The starting design is a nanobody that sits against a mostly helical face of its target, the valyl-tRNA synthetase modifier, using all three CDR loops and part of its framework. Every structure and outcome here is computed, with nothing measured at the bench.

Target: MKKLLPLAFLLTASFVTHSADTNDKHCRDVNKLAENVMLFRQEGVSVVRQMEMIESIKPSRDFKRLMEMMVEEAYKEPKFGSEEYKAEAITEFANNWYIQCKQANRNK

Starting design: QWQLVESGGGLVQAGGSLRLSCTASGFAVSGVHNGWYRQTAGNEREWVAFITDISFTVYADSVKGRFTISRDNAKNTVYLQMNSLKPEDTAVYYCAAINLVGPRLYSYWGQGTPVTVSS

The predicted pose of the binder on its target:
């Protein structure tokens, strides 16, 4: 929780120069990213492989920090065996990141 | 109805190459997550490579640097280029499509294509 605020603040700093529609699009992009990160976790991709994938896309420093924090949070969740529990884990994780992104934008 | 058809498996000597193809019908590969898995006798399927709906790719340690996953949206096909093959790559290879629709995750699998790498 506490670590997300600094990263969300960096995201909202990037978004300060944009319209409300642009900010929502960015938070929808964060949602999609979180979906991908948790999908990888649930499918058994190691944390090291996900960190290497982040490096390979050559992200900006702020975006790299966001993705690393996101990956770290995903690996606090267990890997589930059933498709239903996997889907719930993925959706809940993605929803939480979207909500935090939107909250960070509003608090500015 | 969603279908995946694998092709390109077979017998190859160590050090050789194969390209597996997975052609989808009933859905667009660009709208879902796609992956290759493999299974040896007596073991559970293990992931080999993924390409997400936003084209992020990841590889298992055992194949990184040798295998490449790619997607051709115009042909609705996912590929696995397998280079520098080793006997331990011998397995049945499965193409998968993974779609998250609301609170449900749907996994679709092809029939599998066997790959044998001889020493």
């Amino acid at each position: 929780m506490k670590k997300l605020l600094p990263l969300a603040f960096l995201l909202t700093a990037s978004f300060v120069t944009h319209s409300a529609d642009t900010n929502d699009k960015h938070c929808r992009d964060v949602n999609k990213l979180a979906e991908n990160v948790m999908l990888f976790r649930q499918e058994g991709v190691s944390v090291v492989r996900q960190m290497e994938m982040i490096e390979s896309i050559k992200p900006s420093r702020d975006f790299k920090r966001l993705m690393e924090m996101m990956v770290e949070e995903a690996y606090k969740e267990p890997k589930f065996g059933s498709e239903e529990y996997k889907a719930e884990a993925i959706t809940e994780f993605a929803n939480n990141w979207y909500i935090q992104c939107k909250q960070a934008n509003r608090n500015k | 109805q969603w279908q995946l058809v694998e092709s390109g498996g077979g017998l190859v000597q160590a050090g050789g190459s194969l390209r597996l193809s997975c052609t989808a019908s009933g859905f667009a590969v660009s709208g879902v997550h796609n992956g290759w898995y493999r299974q040896t006798a007596g073991n559970e399927r293990e992931w080999v490579a993924f390409i997400t709906d936003i084209s992020f790719t990841v590889y298992a340690d055992s194949v990184k640097g040798r295998f490449t996953i790619s997607r051709d949206n115009a042909k609705n096909t996912v590929y696995l280029q397998m280079n520098s093959l080793k006997p331990e790559d011998t397995a049945v290879y499965y193409c998968a499509a993974i779609n998250l629709v609301g609170p449900r995750l749907y996994s679709y699998w092809g029939q599998g294509t066997p790959v044998t790498v001889s020493s």

Numbering is sequential along each chain and follows no antibody scheme. The binder's CDR2 lies across a hydrophobic patch formed by target F40, V45 and M53, and reaches target K32 and N36 beside it. In CDR1, H33 rests on target L39, while CDR3 meets the target helix running from E83 to T91. In the framework, Y37 hydrogen-bonds to target E43, W47 covers target G44 and V45, and D61 and K64 form salt bridges with target R49 and E52, respectively.

Each round mutates the working design, the best binder so far, and is judged against it.

## Round 1: F56L

Problem: In CDR2, F56 lies against target L33, F40, M53 and I57. How does the smaller leucine fare?

Solution: It is superior by the score, and F56L enters the working design. Leucine keeps target F40, M53 and I57 and trades L33 for N36. The patch appears to need a hydrophobic partner here, but not an aromatic ring.

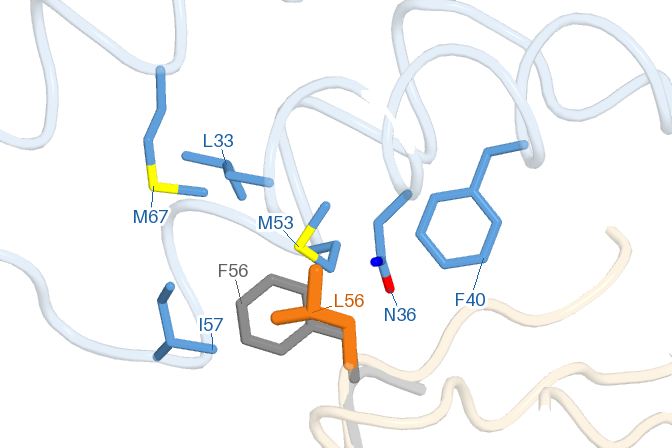
F56L near target L33, N36, F40, M53 and I57, with the old side chain gray, the new one orange and target residues blue. The close-ups each come from a single predicted structure, whose polar contacts are dashed; only those that persist from model to model count as bonds in the text.

## Round 2: V58W

Problem: V58 of CDR2 nestles among target F40, V45 and M53. What happens with tryptophan?

Solution: The mutation is predicted to be very harmful, and V58 stays. The binder can no longer be placed reliably on the target, probably because the indole is too bulky for the space valine fills.

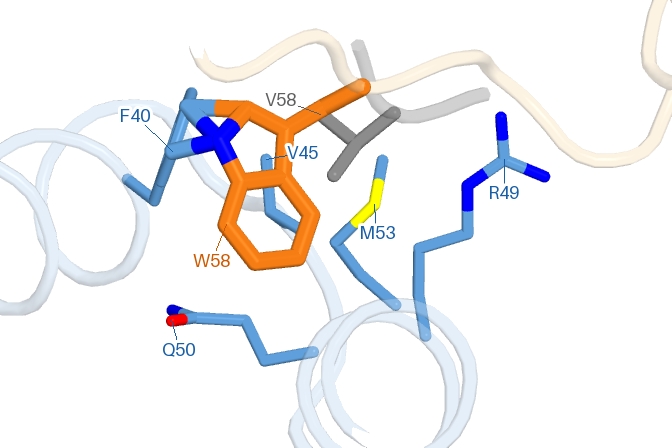
V58W with target F40, V45, R49 and M53.

## Round 3: R104F

Problem: R104 in CDR3 only grazes target A87. What does phenylalanine do there?

Solution: It is inferior by the score and is dropped. The ring likewise just brushes target A87, while binder D53 loses its hydrogen bond to target N36. The local contacts do not explain the result.

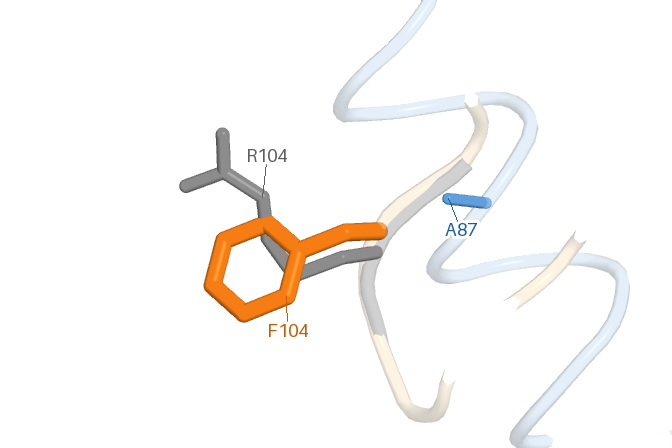
R104F beside target A87.

## Round 4: S55G

Problem: S55 in CDR2 has no lasting contact with the target. Does replacing it with glycine matter?

Solution: The mutation is predicted to be harmless but brings no clear gain, so S55 remains. Glycine also stays out of regular contact, which suggests that this side chain contributes little.

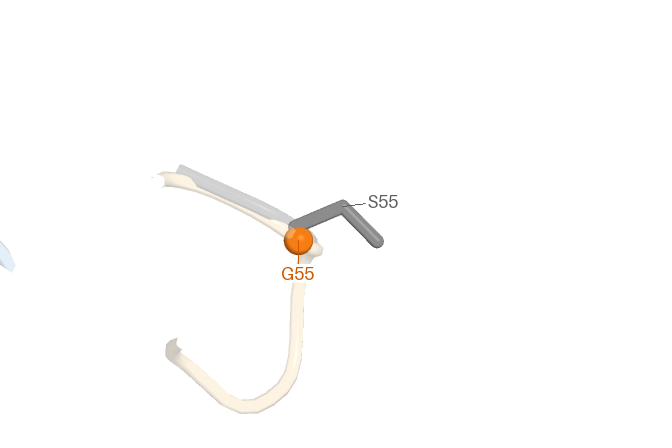
S55G, with no target residue near enough to draw.

## Round 5: L100I

Problem: L100 in CDR3 touches target E35, A87 and I90. How does its isomer, isoleucine, compare?

Solution: L100I is predicted to be helpful and is carried forward. Isoleucine stays on target E35 and I90 but leaves A87. The contacts alone do not explain the gain, though branching closer to the backbone may steady the loop.

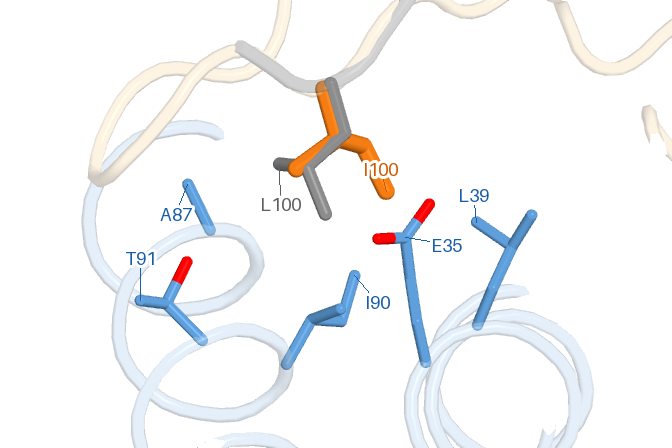
L100I with target E35, L39, A87 and I90.

## Round 6: T52V

Problem: T52 in CDR2 hydrogen-bonds to target N36 and presses against both N36 and F40. What follows from substituting valine?

Solution: The variant is far inferior by the score, and T52 stays. No dependable bound arrangement emerges. Valine has nearly the shape of threonine but lacks its hydroxyl, so the hydrogen bond is the likely loss.

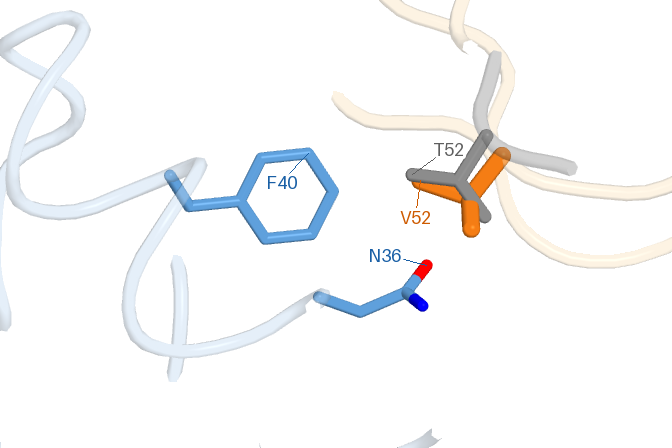
T52V, laid onto the earlier design's pose, with target N36 and F40.

## Round 7: I54T

Problem: I54 in CDR2 leans on target K32 and N36. How does threonine do beside these polar residues?

Solution: It is predicted to be very harmful and is discarded. The binder's placement becomes uncertain. Even polar residues offer carbon surface, such as the long stem of lysine, and isoleucine probably covers it better.

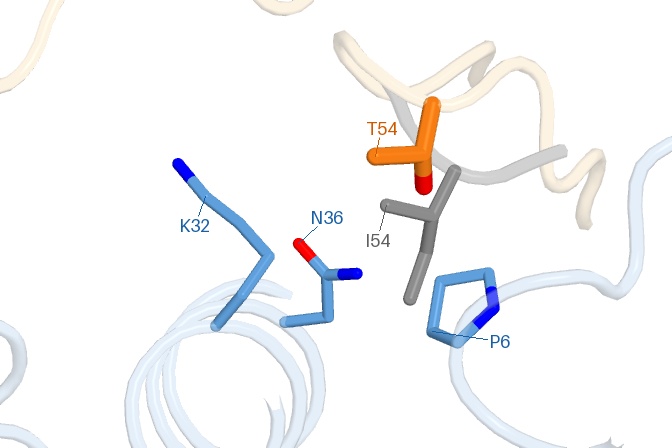
I54T with target P6, K32 and N36.

## Round 8: T52N and P103Q

Problem: Binder T52 hydrogen-bonds to target N36 and touches F40, while P103 in CDR3 skims target A87 and T91. What if they become asparagine and glutamine, respectively?

Solution: The pair is far inferior by the score, and neither mutation is kept. The modelled complex is too uncertain to read contacts from. Asparagine may fail to reproduce threonine's geometry, but the blame cannot be assigned to either mutation alone.

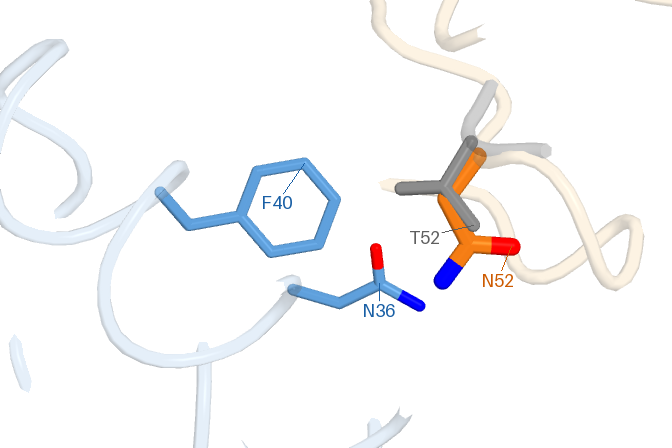
T52N with target N36 and F40.

## Round 9: I98N

Problem: In the working design, I98 of CDR3 rests on target L39 and E43. What is the effect of asparagine?

Solution: The predicted effect is very harmful, so I98 stays. Asparagine makes no consistent target contact, and CDR2 loses the T52 hydrogen bond to target N36, the packing of D53 on target K32 and that of I54 on target N36. Binder H33 now bonds to target N36, and binder V58 meets target R49. Losing a hydrophobic support seems to shift the whole interface.

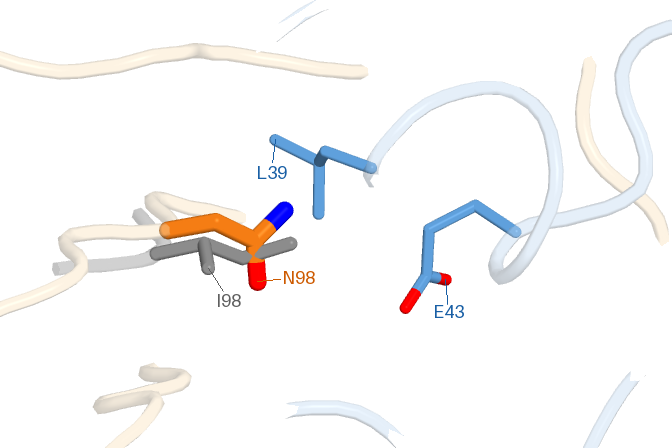
I98N with target L39 and E43.

## Round 10: P103G and S107R

Problem: In CDR3, P103 lightly touches target A87 and T91, and S107 hydrogen-bonds to target E83. What comes of glycine at 103 together with arginine at 107?

Solution: The result is far superior by the score, and both mutations join the working design. R107 forms salt bridges with target E43 and E83, although it lies near the positive target K86. G103 remains marginal to the interface, and binder G102 loses its backbone hydrogen bond to target T91. Charge pairing is a plausible source of the gain, but this round does not separate the mutations.

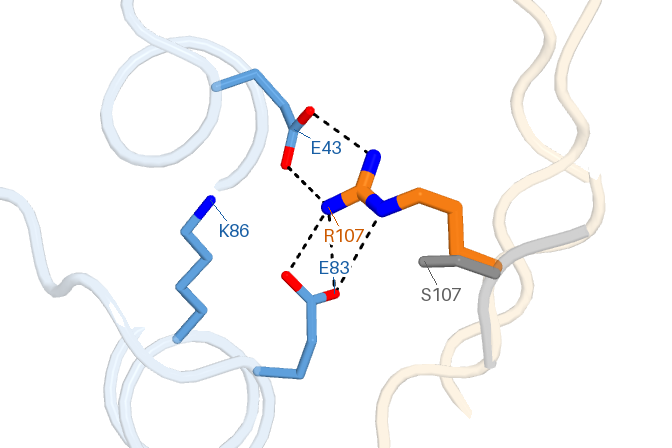
S107R with target E43, E83 and K86.

## Round 11: D53R

Problem: D53 in CDR2 lies against target K32 in a salt bridge and hydrogen-bonds to target N36, close to the like-charged target E35. What does reversing its charge with arginine do?

Solution: D53R is predicted to be very harmful and is set aside. Arginine pairs with target E35 but gives up K32 and N36. The new salt bridge apparently cannot repay those losses.

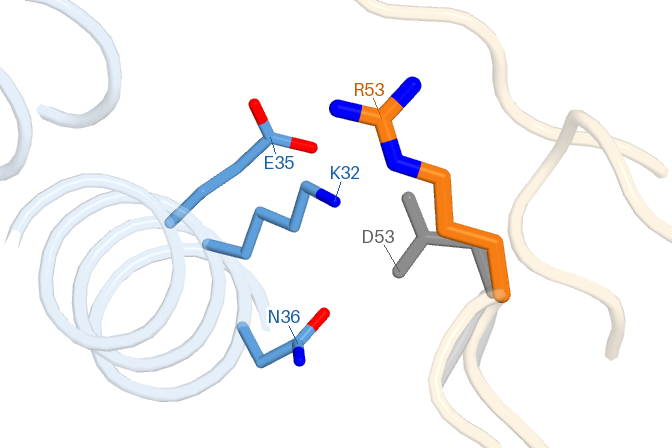
D53R with target K32, E35 and N36.

## Round 12: D53S

Problem: Binder D53 again starts out paired with target K32 and N36, near target E35. How does a small, neutral serine compare?

Solution: By the score it is far inferior, and D53 stays. Serine makes only glancing contact with target L4 and N36. Together with D53R, this suggests that aspartate's bonds outweigh any repulsion from target E35.

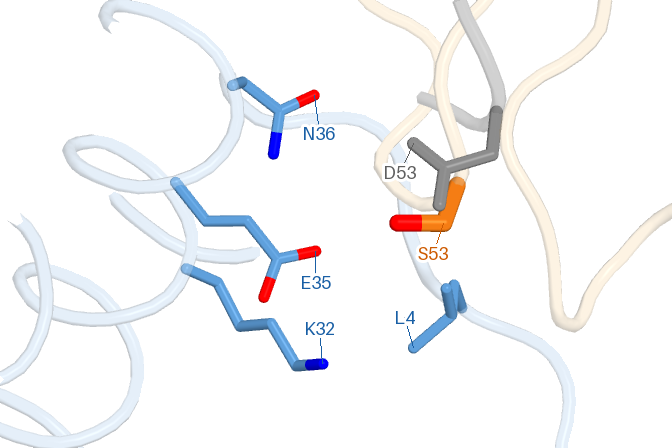
D53S with target L4, K32, E35 and N36.

## Round 13: R107Y

Problem: Binder R107 bridges target E43 and E83, with target K86 nearby. What happens when tyrosine takes its place?

Solution: The mutation is predicted to be harmful and is not kept. Tyrosine hydrogen-bonds to target E43 and lies against both glutamates. Binder L105 gains contact with target K86 and I90, while binder I98 loses target L39. A neutral side chain with enough reach seems to replace the charge only in part.

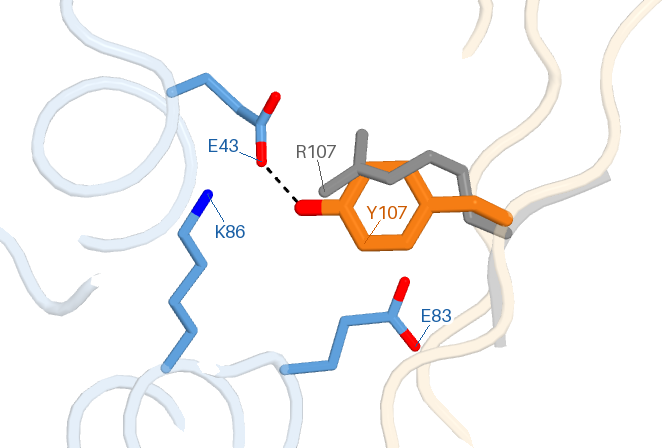
R107Y with target E43, E83 and K86.

## Round 14: R107N

Problem: What if binder R107, with its salt bridges to target E43 and E83, becomes asparagine?

Solution: This variant is far inferior by the score, leaving R107 in place. Asparagine hydrogen-bonds to target E83 alone, as serine does in the starting design, and binder H33 loses a hydrogen bond to target E35. It probably lacks both the length and the charge to engage the glutamates together.

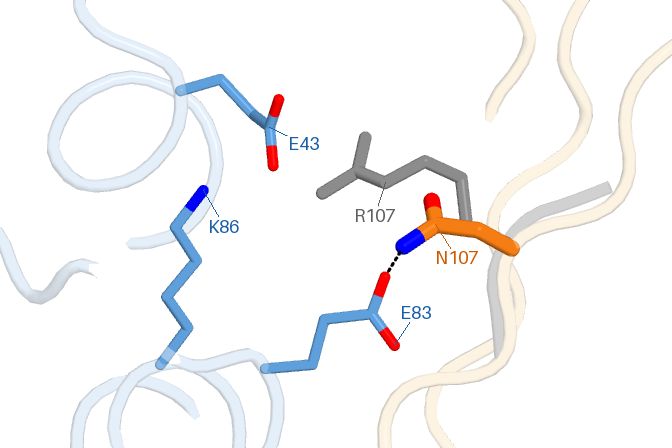
R107N with target E43, E83 and K86.

## Round 15: L105T

Problem: L105 in CDR3 sits on target A87. How does threonine fare there?

Solution: It is inferior by the score, so L105 stays. Threonine only skims target E83, A87 and I90. The longer, nonpolar leucine likely covers the alanine more fully.

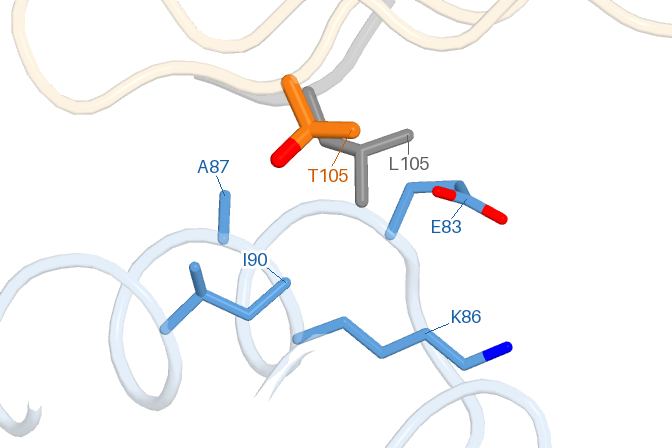
L105T with target E83, K86, A87 and I90.

## Round 16: R107P

Problem: Binder R107 pairs with target E43 and E83. What is the outcome with proline?

Solution: R107P is predicted to be very harmful and is rejected. Proline holds no stable contact with the target. Losing the salt bridges is the likely cause, and the ring may also strain the backbone.

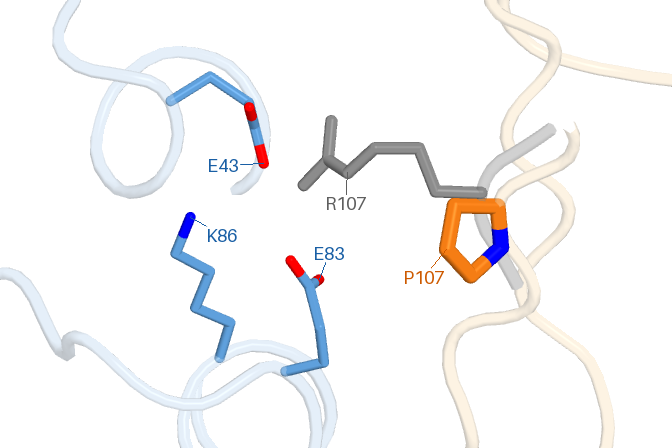
R107P with target E43, E83 and K86.

## Round 17: V58D

Problem: Binder V58 contacts target F40, V45 and M53, not far from target R49. What does aspartate do here?

Solution: It is far inferior by the score, and V58 is retained. Aspartate forms a salt bridge with target R49 and still touches F40, but leaves V45 and M53. Binder F50 shifts from target E43 and V45 to L39, and binder K64 comes against target R49. Placing a charge on the hydrophobic patch probably costs more than the salt bridge returns.

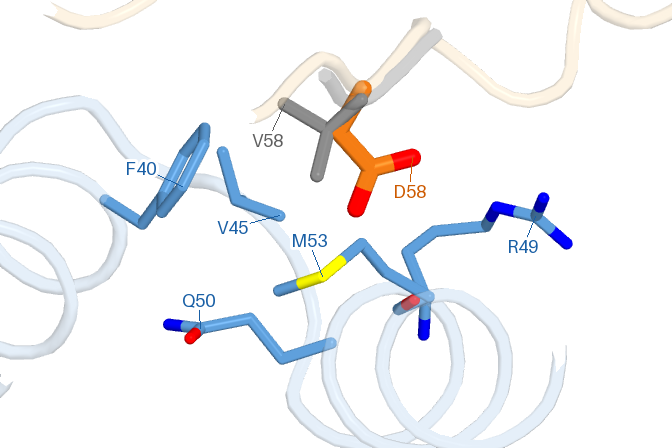
V58D with target F40, V45, R49 and M53.

## The final design

The best design in the series comes from round 10 and carries F56L, L100I, P103G and S107R. It is far superior to the start by the score, and its interface is predicted with confidence.

Final design: QWQLVESGGGLVQAGGSLRLSCTASGFAVSGVHNGWYRQTAGNEREWVAFITDISLTVYADSVKGRFTISRDNAKNTVYLQMNSLKPEDTAVYYCAAINIVGGRLYRYWGQGTPVTVSS

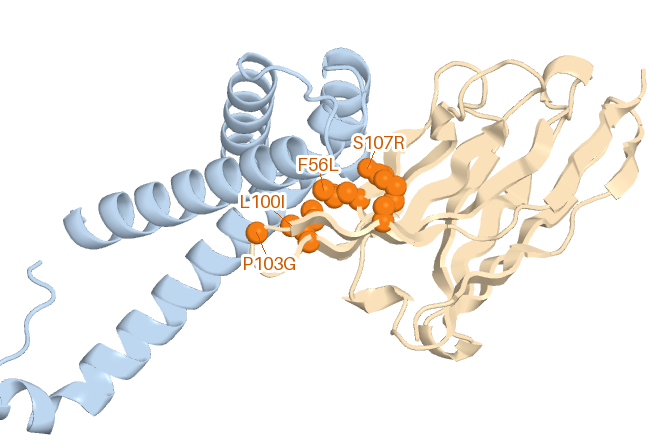
The final complex, with the target pale blue, the binder pale orange and the side chains that differ from the start as orange spheres.

## What this target wants

The predictions favor hydrophobic side chains of fitted size over target F40, V45 and M53, supplied by binder F50, L56 and V58. In CDR3 they favor aliphatic residues: I98 on target L39 and E43, I100 on target E35, L39 and I90, and L105 on target A87.

Around these, they favor specific polar partners. Binder T52 offers a hydroxyl to target N36, and binder D53 offers a carboxylate to target K32 and N36, with the nonpolar I54 alongside. Binder position 107 does best with a long, positive arginine spanning target E43 and E83. Binder H33, Y37, W47, D61 and K64 also make contact, though like F50 they are never varied.

The predictions argue against great bulk or negative charge at binder position 58, small polar residues at 54, 98 and 105, and removing the hydroxyl at 52, the acid at 53 or the positive charge at 107. They also disfavor gaining a salt bridge at the expense of the contacts with target K32 and N36 or with the hydrophobic patch.